An arginine sits in an exposed strand of the target, with methionines on one side and a leucine on the other, so that charge, greasy surface and backbone lie close together. The target is SFRICE_004315, from the moth family Noctuidae, and the sequence may be just one domain of it.

Target: MNLTGSFNVVVTRLDICHGPKRNDCTNIHATIKNNVSLDVDVVVTENMSPNKAKVFAISNGNEMMRLQLSKPCENLFVNPILTNLVNLTKNCIVKKGHYKFSLNYEEILRAYYGGLHLYGLYTFKSILYGDQCNFSCTIIEVQISRT

Starting minibinder, 94 residues: MKLKKISSVEELIDYLEEMKIDDSTDRVLAFDDGDNTEVPDIESDNYDTLYLRDLEEGTAYYIFTSVKTGEKGYLVFEITDDGKLKFKGFYVEE

Predicted structure:
């Protein structure tokens, strides 16, 4: 795997999907801001533990990436994101509440895929959930190009 | 970090059993049948998994990482001209 140079990200589509559990423990609204960021409004309706994460990336009909995390709260890259955006206990419980934040999708891709070759049009499906309910499910289409 | 290549399916199965990858996700595939076109889908509470397809190298990687120890296993595939996967080897940290 090898990615050189800097890249530019344009978010072209955002959909909220239904995760793998029957019930949701959140209500999520999100909009695209400045073609690269997401403004996110999350109402967590009951305390829950987001103890599974999955990310799928598809380009030109091909599955390019599939990530499965069994303990996202203990993941060195995911934990800081969760603890900065929602009220997360040290026992990996997101507290009931209303959270508003922005996500810069270029920064997220750089943190996960720095040095990877990702140019083109990609669809990312990102799922975060627990044993009893879903936290989030998003489908995001991005154009990644060289700068 | 030292990597040991495990080339046989039988040896791979033995190694995965020693690592206690549970039967709910154990799909150690018949990679040698010459017709393996599917991405491995091993799901375990004990491992994180990452599949990556690198079209420039013509290589695909399936990487699983022990949540408890951080130990990694690497399944490496060649991407054939028709887009299918041909198993090339399994590498583990010693």
């Amino acid at each position: 795997m090898n990615l050189t140079g800097s890249f530019n990200v344009v978010v072209t589509r955002l959909d909220i999907c239904h995760g793998p559990k029957r019930n949701d423990c959140t209500n999520i609204h999100a909009t695209i801001k400045n073609n690269v960021s997401l403004d996110v409004d999350v109402v967590v309706t009951e305390n829950m533990s987001p103890n599974k994460a999955k990310v799928f990336a598809i380009s030109n009909g091909n599955e390019m990436m599939r990530l499965q995390l069994s303990k996202p709260c203990e993941n060195l890259f995911v934990n800081p994101i969760l603890t900065n955006l929602v009220n997360l206990t040290k026992n990996c419980i997101v507290k009931k509440g209303h959270y508003k934040f922005s996500l810069n999708y270029e920064e997220i891709l750089r943190a996960y895929y720095g040095g990877l070759h990702l140019y083109g049009l990609y669809t990312f499906k990102s799922i975060l959930y627990g044993d009893q309910c879903n936290f989030s499910c998003t489908i995001i289409e991005v154009q990644i190009s060289r700068t | 970090m030292k990597l040991k290549k495990i080339s046989s399916v039988e040896e791979l199965i033995d190694y995965l059993e020693e690592m206690k990858i549970d039967d709910s996700t154990d799909r150690v595939l018949a990679f040698d049948d010459g017709d393996n076109t599917e991405v491995p889908d091993i799901e375990s509470d004990n491992y994180d998994t990452l599949y990556l397809r690198d079209l420039e190298e013509g290589t695909a990687y399936y990487i699983f990482t022990s949540v408890k120890t951080g130990e990694k296993g690497y399944l490496v595939f060649e991407i054939t001209d028709d887009g299918k996967l041909k198993f090339k080897g399994f590498y583990v940290e010693e």

All structures here are modelled, and every verdict on binding is a prediction drawn from them, not a measurement. Substitutions are always in the binder. Each design is made from, and compared with, the reference, meaning the best design so far.

Q: In the binder's second strand, L50 rests on target M65 and L67, while R53 touches target M64 and pairs with its backbone. What do L50V and R53E do?

A: Predicted affinity is far lower, and no reliable pose emerges. Valine may reach too little of the hydrophobic surface, or glutamate may be repelled by target E63.

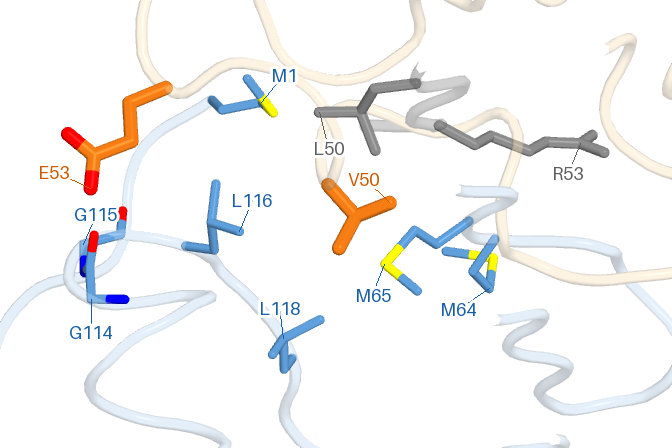
L50V and R53E overlaid on the earlier pose near target M64, M65 and L116, with old side chains gray, new ones orange and target residues blue. Here and below, any dashes link polar atoms that lie close in one sampled model; a bond that most other predictions lack is treated as absent in the text.

Q: Binder loop residue E43 forms a salt bridge with target K54, and V67, in another loop, touches target K71. What about E43P with V67I?

A: The design has much lower predicted affinity and cannot be placed with confidence. Proline removes the charge and restricts the loop, a plausible cause, though V67I may contribute.

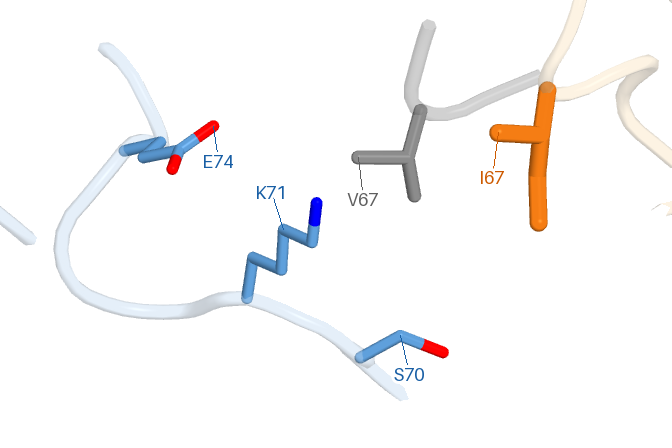
V67I overlaid on the earlier pose beside target S70, K71 and E74.

Q: Binder R53 lies against target M64, and loop residue E56 against target H117. How do R53F and E56K fare?

A: Predicted affinity falls steeply, leaving the pose uncertain. Lysine may be unwelcome near target H117 and R146, but its effect cannot be separated from the phenylalanine's.

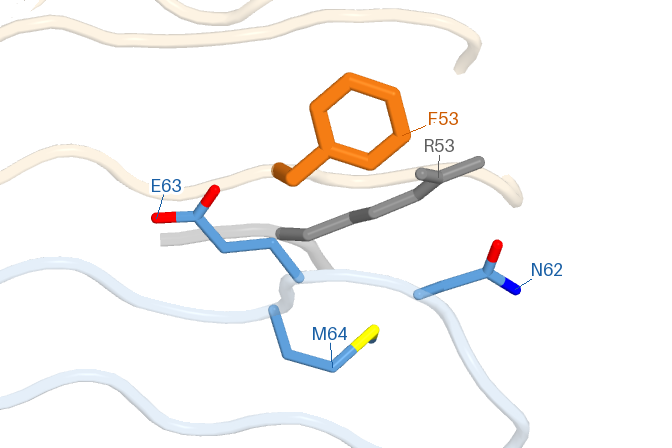
R53F with target N62, E63 and M64.

Q: Binder loop residue V39 leans on target R66, and strand residue T49 pairs with the backbone of target Q68. What follows from V39E and T49F?

A: Far lower predicted affinity follows, without a dependable pose. An acid near arginine sounds attractive, but the bulky ring may crowd the paired strands.

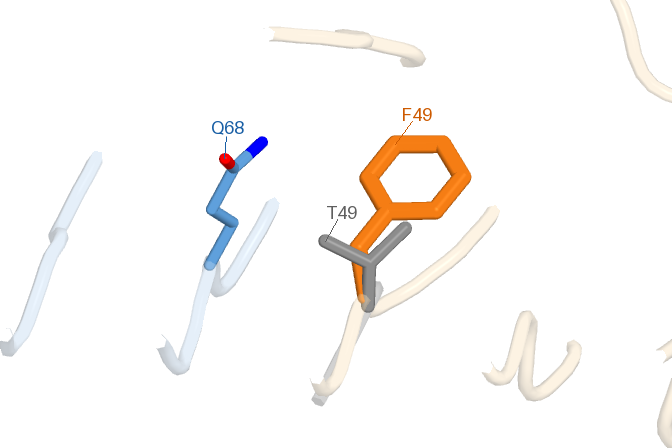
T49F beside target Q68.

Q: Binder strand residues Y47 and D48 hydrogen-bond to target S70, and D48 also touches target L69. What happens with Y47K and D48S?

A: Modelled affinity is much lower, and the placement is unresolved. Losing the aromatic ring or shortening residue 48 may leave this end of the strand poorly supported.

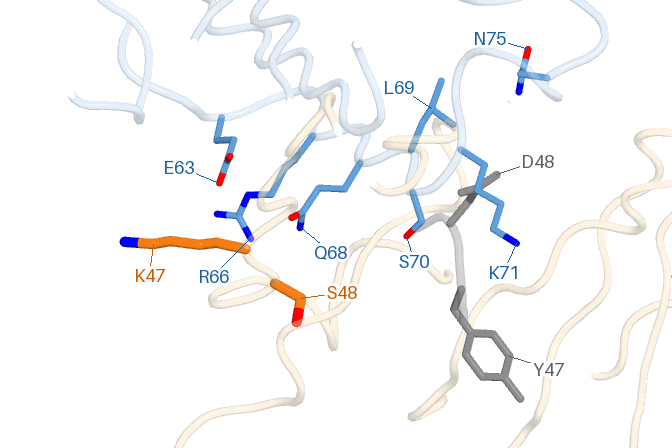
Y47K and D48S overlaid on the earlier pose near target L69, S70 and K71.

Q: D22, in the binder's second helix, has no steady target contact, while V67 touches target K71. What comes of D22E and V67N?

A: Predicted affinity is higher, and both substitutions enter the reference. N67 hydrogen-bonds to target S70, although binder D41 loses its bond to target Q68. A polar amide plausibly suits this spot, but D22E may share the credit.

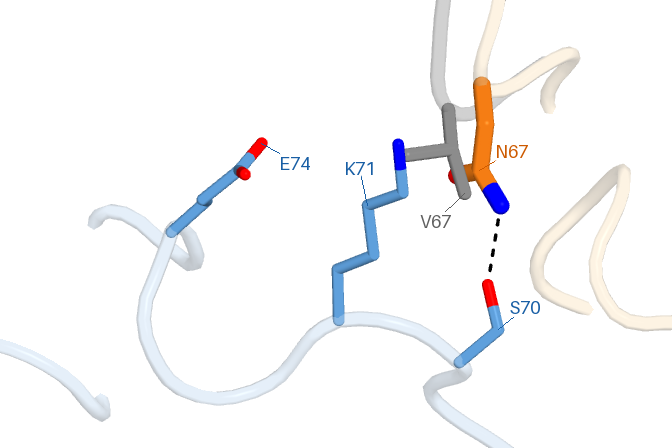
V67N with target S70, K71 and E74.

Q: The backbone of binder loop residue P40 bonds to target R66, and R53 pairs with target M64. What do P40R and R53S bring?

A: They bring much lower predicted affinity and no trustworthy pose. Proline may hold the loop in shape, and arginine adds positive charge near an already basic surface.

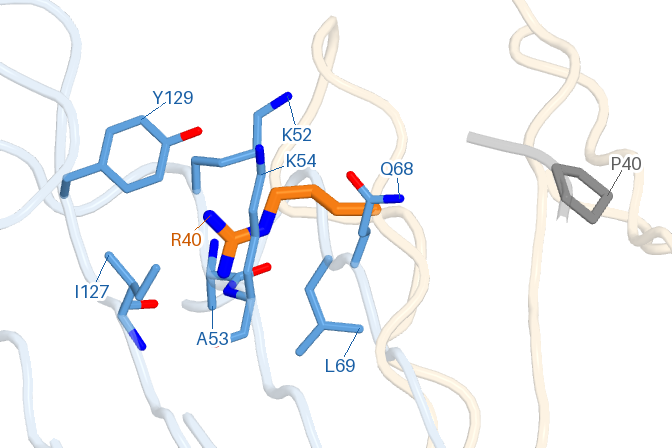
P40R overlaid on the earlier pose near target K52, K54 and Q68.

Q: Binder strand residue Y51 touches target E63 and R66, pairing with the latter's backbone, and R53 lies on target M64. How do Y51W and R53W compare?

A: Predicted affinity is lower. Both tryptophans keep the backbone pairing, and contact with target E63 passes from position 51 to 53. However, binder P40 loses its bond to target R66, and L52 leaves target L116, suggesting that the large rings unsettle their neighbours.

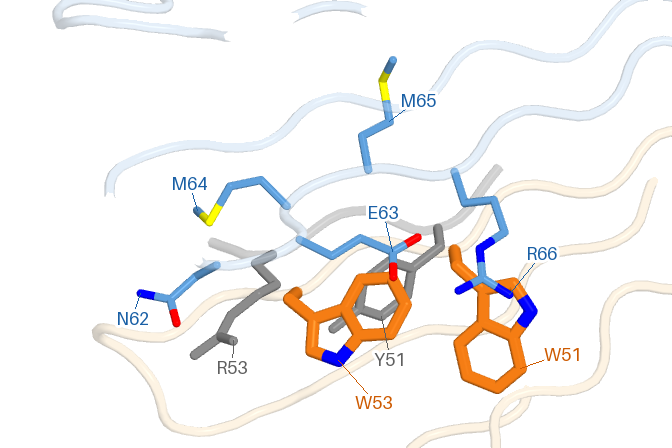
Y51W and R53W along target N62 to R66.

Q: With binder E43 bridging to target K54 and R53 resting on target M64, what is the effect of E43I and R53V?

A: The pair lowers predicted affinity. V53 keeps both pairing and packing with target M64, whereas I43 only grazes target K54 and Q68. The missing salt bridge is the likelier cause.

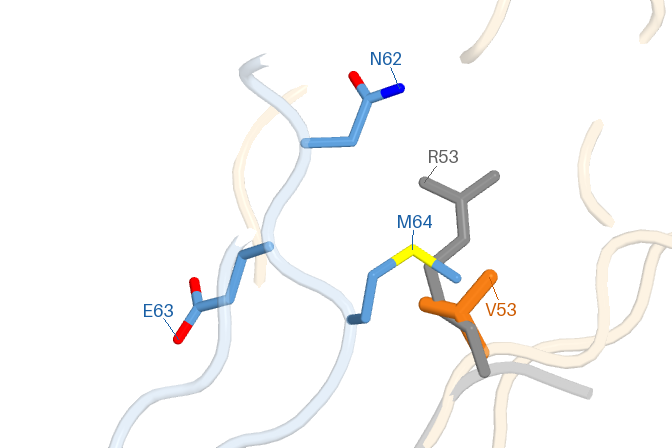
R53V with target N62, E63 and M64.

Q: In the reference, binder loop residue D41 forms a salt bridge with target R66, and L50 covers target M65 and L67. What about D41R with L50A?

A: Expected affinity is far lower, with no convincing pose. Arginine would face a like charge, and alanine would give up hydrophobic packing.

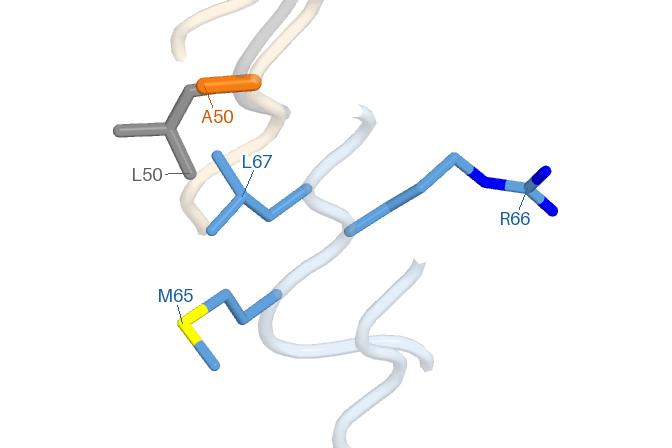
L50A with target M65, R66 and L67.

Q: Binder T49 bonds to target Q68, both through backbone pairing and beyond it, and L50 sits on target M65 and L67. What do T49H and L50F do?

A: Predicted affinity drops sharply, and the complex is left in doubt. The rings may be too bulky where the strands meet.

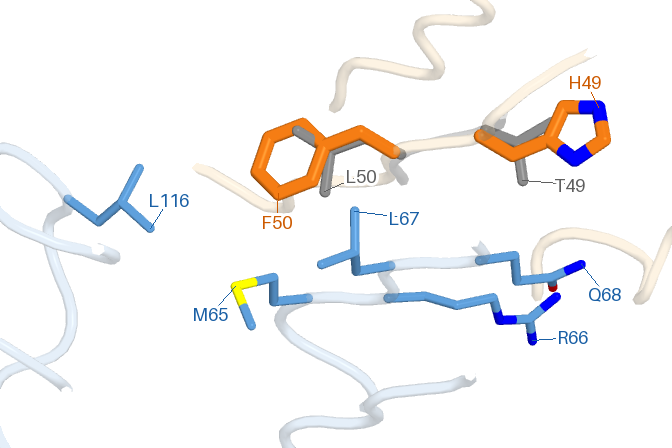
T49H and L50F near target M65, L67 and Q68.

Q: Binder D41 and Y51 both engage target R66, and Y51 also touches target E63. Where do D41Q and Y51H lead?

A: They lead to much lower predicted affinity and an unsettled pose. Glutamine lacks the charge and histidine offers less surface, so both may loosen the hold on that arginine.

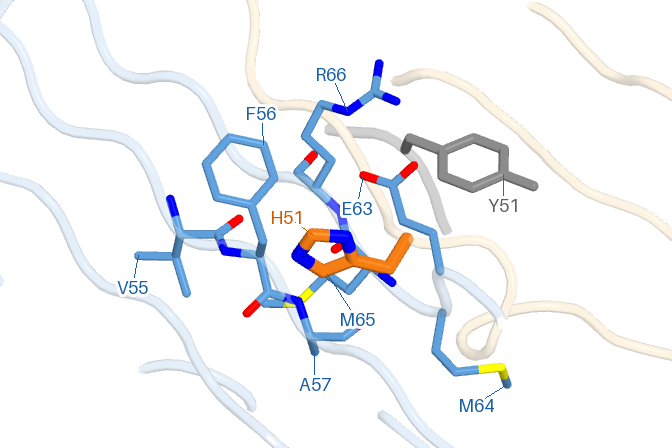
Y51H overlaid on the earlier pose near target E63, M65 and R66.

Q: Binder L50 meets target M65 and L67, and Y51 meets target E63 and R66. What if L50A comes with Y51M?

A: Predicted affinity is lower. M51 keeps the tyrosine's contacts and adds target M65, and binder D41 and R53 gain hydrogen bonds, but A50 scarcely reaches target R66 and L67. Lost leucine packing probably outweighs the gains. The steeper fall when L50A accompanies D41R suggests that the charge reversal does harm, or that methionine compensates here.

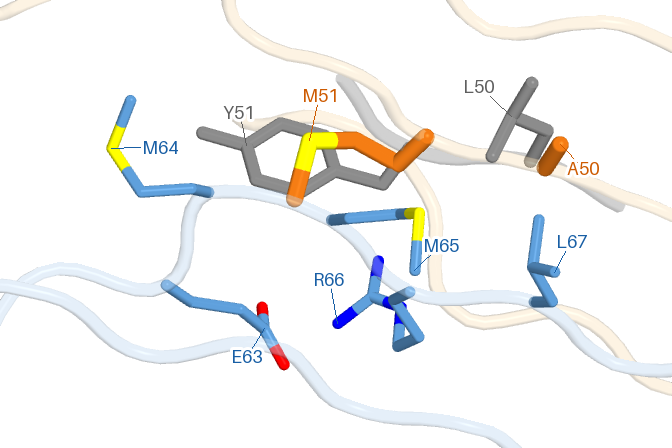
L50A and Y51M along target E63 to L67.

Q: In the binder's loops, V39 touches target R66 and L55 touches target M64. How do V39A and L55M fare?

A: Predicted affinity is essentially unchanged, and the reference stays. A39 bonds through its backbone to target R66, while M55 only brushes target M64. A gain and a loss may cancel, or neither side chain may matter much.

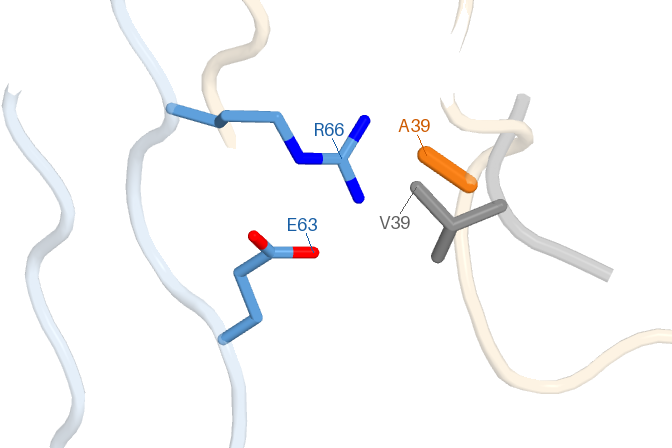
V39A with target E63 and R66.

Q: I13, in the binder's first helix, makes no lasting target contact, while D48 touches target L69 and hydrogen-bonds to target S70. What results from I13E and D48M?

A: The result is higher predicted affinity, and both are carried forward. M48 gives up those hydrogen bonds and lies across target L67 and L69, which probably suit a flexible hydrophobic chain, though I13E is not tested apart. Binder D41 and I42 gain bonds to target Q68, and D45 switches its salt bridge from target K52 to K71. Binder P40 and Y51 lose contacts with target R66 and E63, respectively.

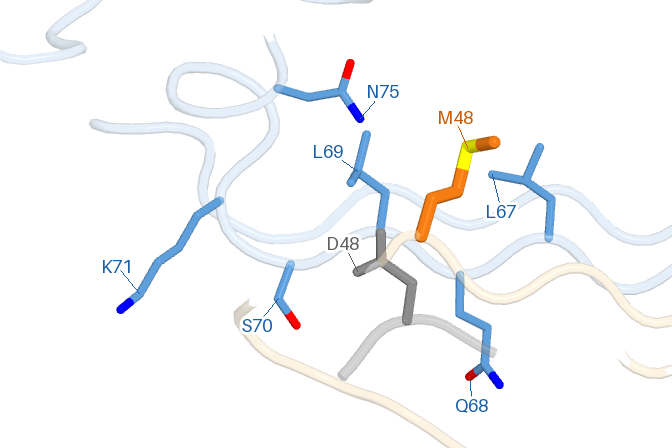
D48M with target L67, L69 and S70.

Q: Binder strand residue L52 rests on target M65, and N67 now bonds to target N75 and the backbone of target L76. What about L52I with N67D?

A: Computed affinity is far lower, and no pose is credible. Branching nearer the backbone could spoil the packing at 52, or aspartate could fail because its side chain cannot donate a hydrogen bond.

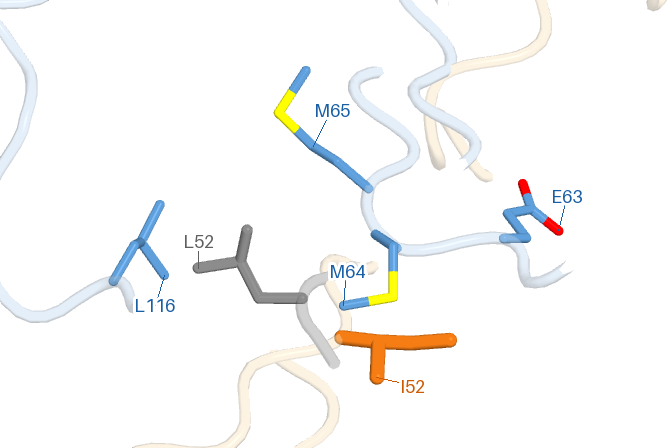
L52I overlaid on the earlier pose near target M65 and L116.

Q: T25 and F31, in the binder's second helix, have no steady contact with the target. What do T25V and F31M change?

A: Predicted affinity rises, and this design becomes the reference. Neither new residue makes steady contact, yet binder D54 gains packing on target H117 and E56 a salt bridge with target R146, while Y51 loses its packing on target R66. A shift within the fold is possible, but the contacts do not reveal the cause.

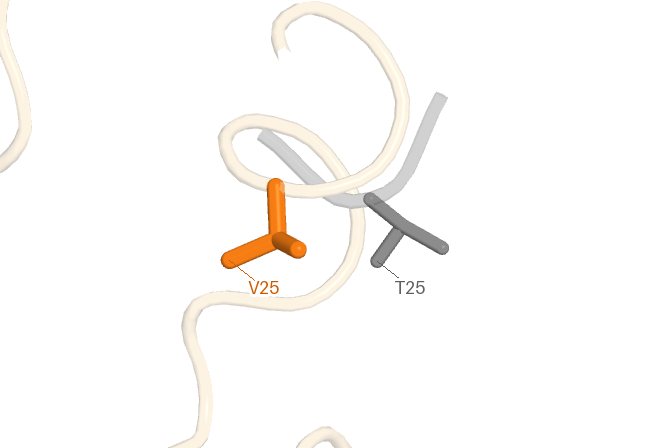
T25V with the old binder overlaid on the new pose and no target residue close enough to draw.

Q: Binder P40 again bonds to target R66, and E43 now bridges target K52 and K54 while touching target Q68. What happens with P40G and E43K?

A: Predicted affinity is much lower, and the binder finds no assured position. Lysine would face lysines, and glycine may slacken the loop.

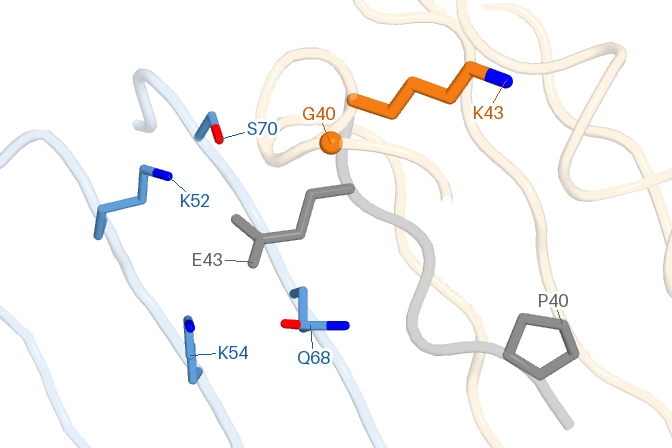
P40G and E43K overlaid on the earlier pose near target K52, K54 and Q68.

The best design overall carries I13E, D22E, T25V, F31M, D48M and V67N. Its modelled interface is confident, and its predicted affinity is far higher than the starting design's.

Final sequence: MKLKKISSVEELEDYLEEMKIEDSVDRVLAMDDGDNTEVPDIESDNYMTLYLRDLEEGTAYYIFTSNKTGEKGYLVFEITDDGKLKFKGFYVEE

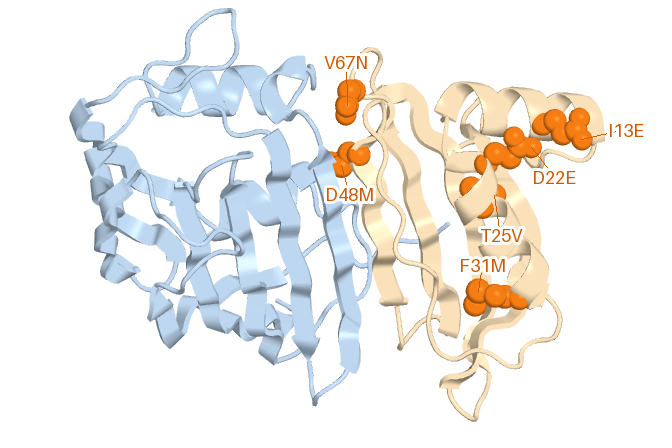
The whole final complex, with the target pale blue, the binder pale orange and side chains that differ from the start as orange spheres.

What does this target want? The predictions favor a binder strand whose positions 49, 51 and 53 pair with the backbone of target Q68, R66 and M64. Alternating with them, hydrophobic binder residues M48, L50 and L52 cover target L69, L67, M65 and L116. Around the strand, they favor acids at binder 41, 43, 45 and 56, facing target R66, K52 and K54, K71, and R146, respectively, along with proline at 40 and a neutral amide at 67 beside target N75 and L76.

They disfavor removing or reversing the charges at 41, 43 and 56, shrinking or enlarging L50, and adding bulky rings along the paired strand. Every design that replaces R53 also has lower predicted affinity, even when the backbone pairing survives. Because the substitutions come in pairs, each preference for a single position remains an inference.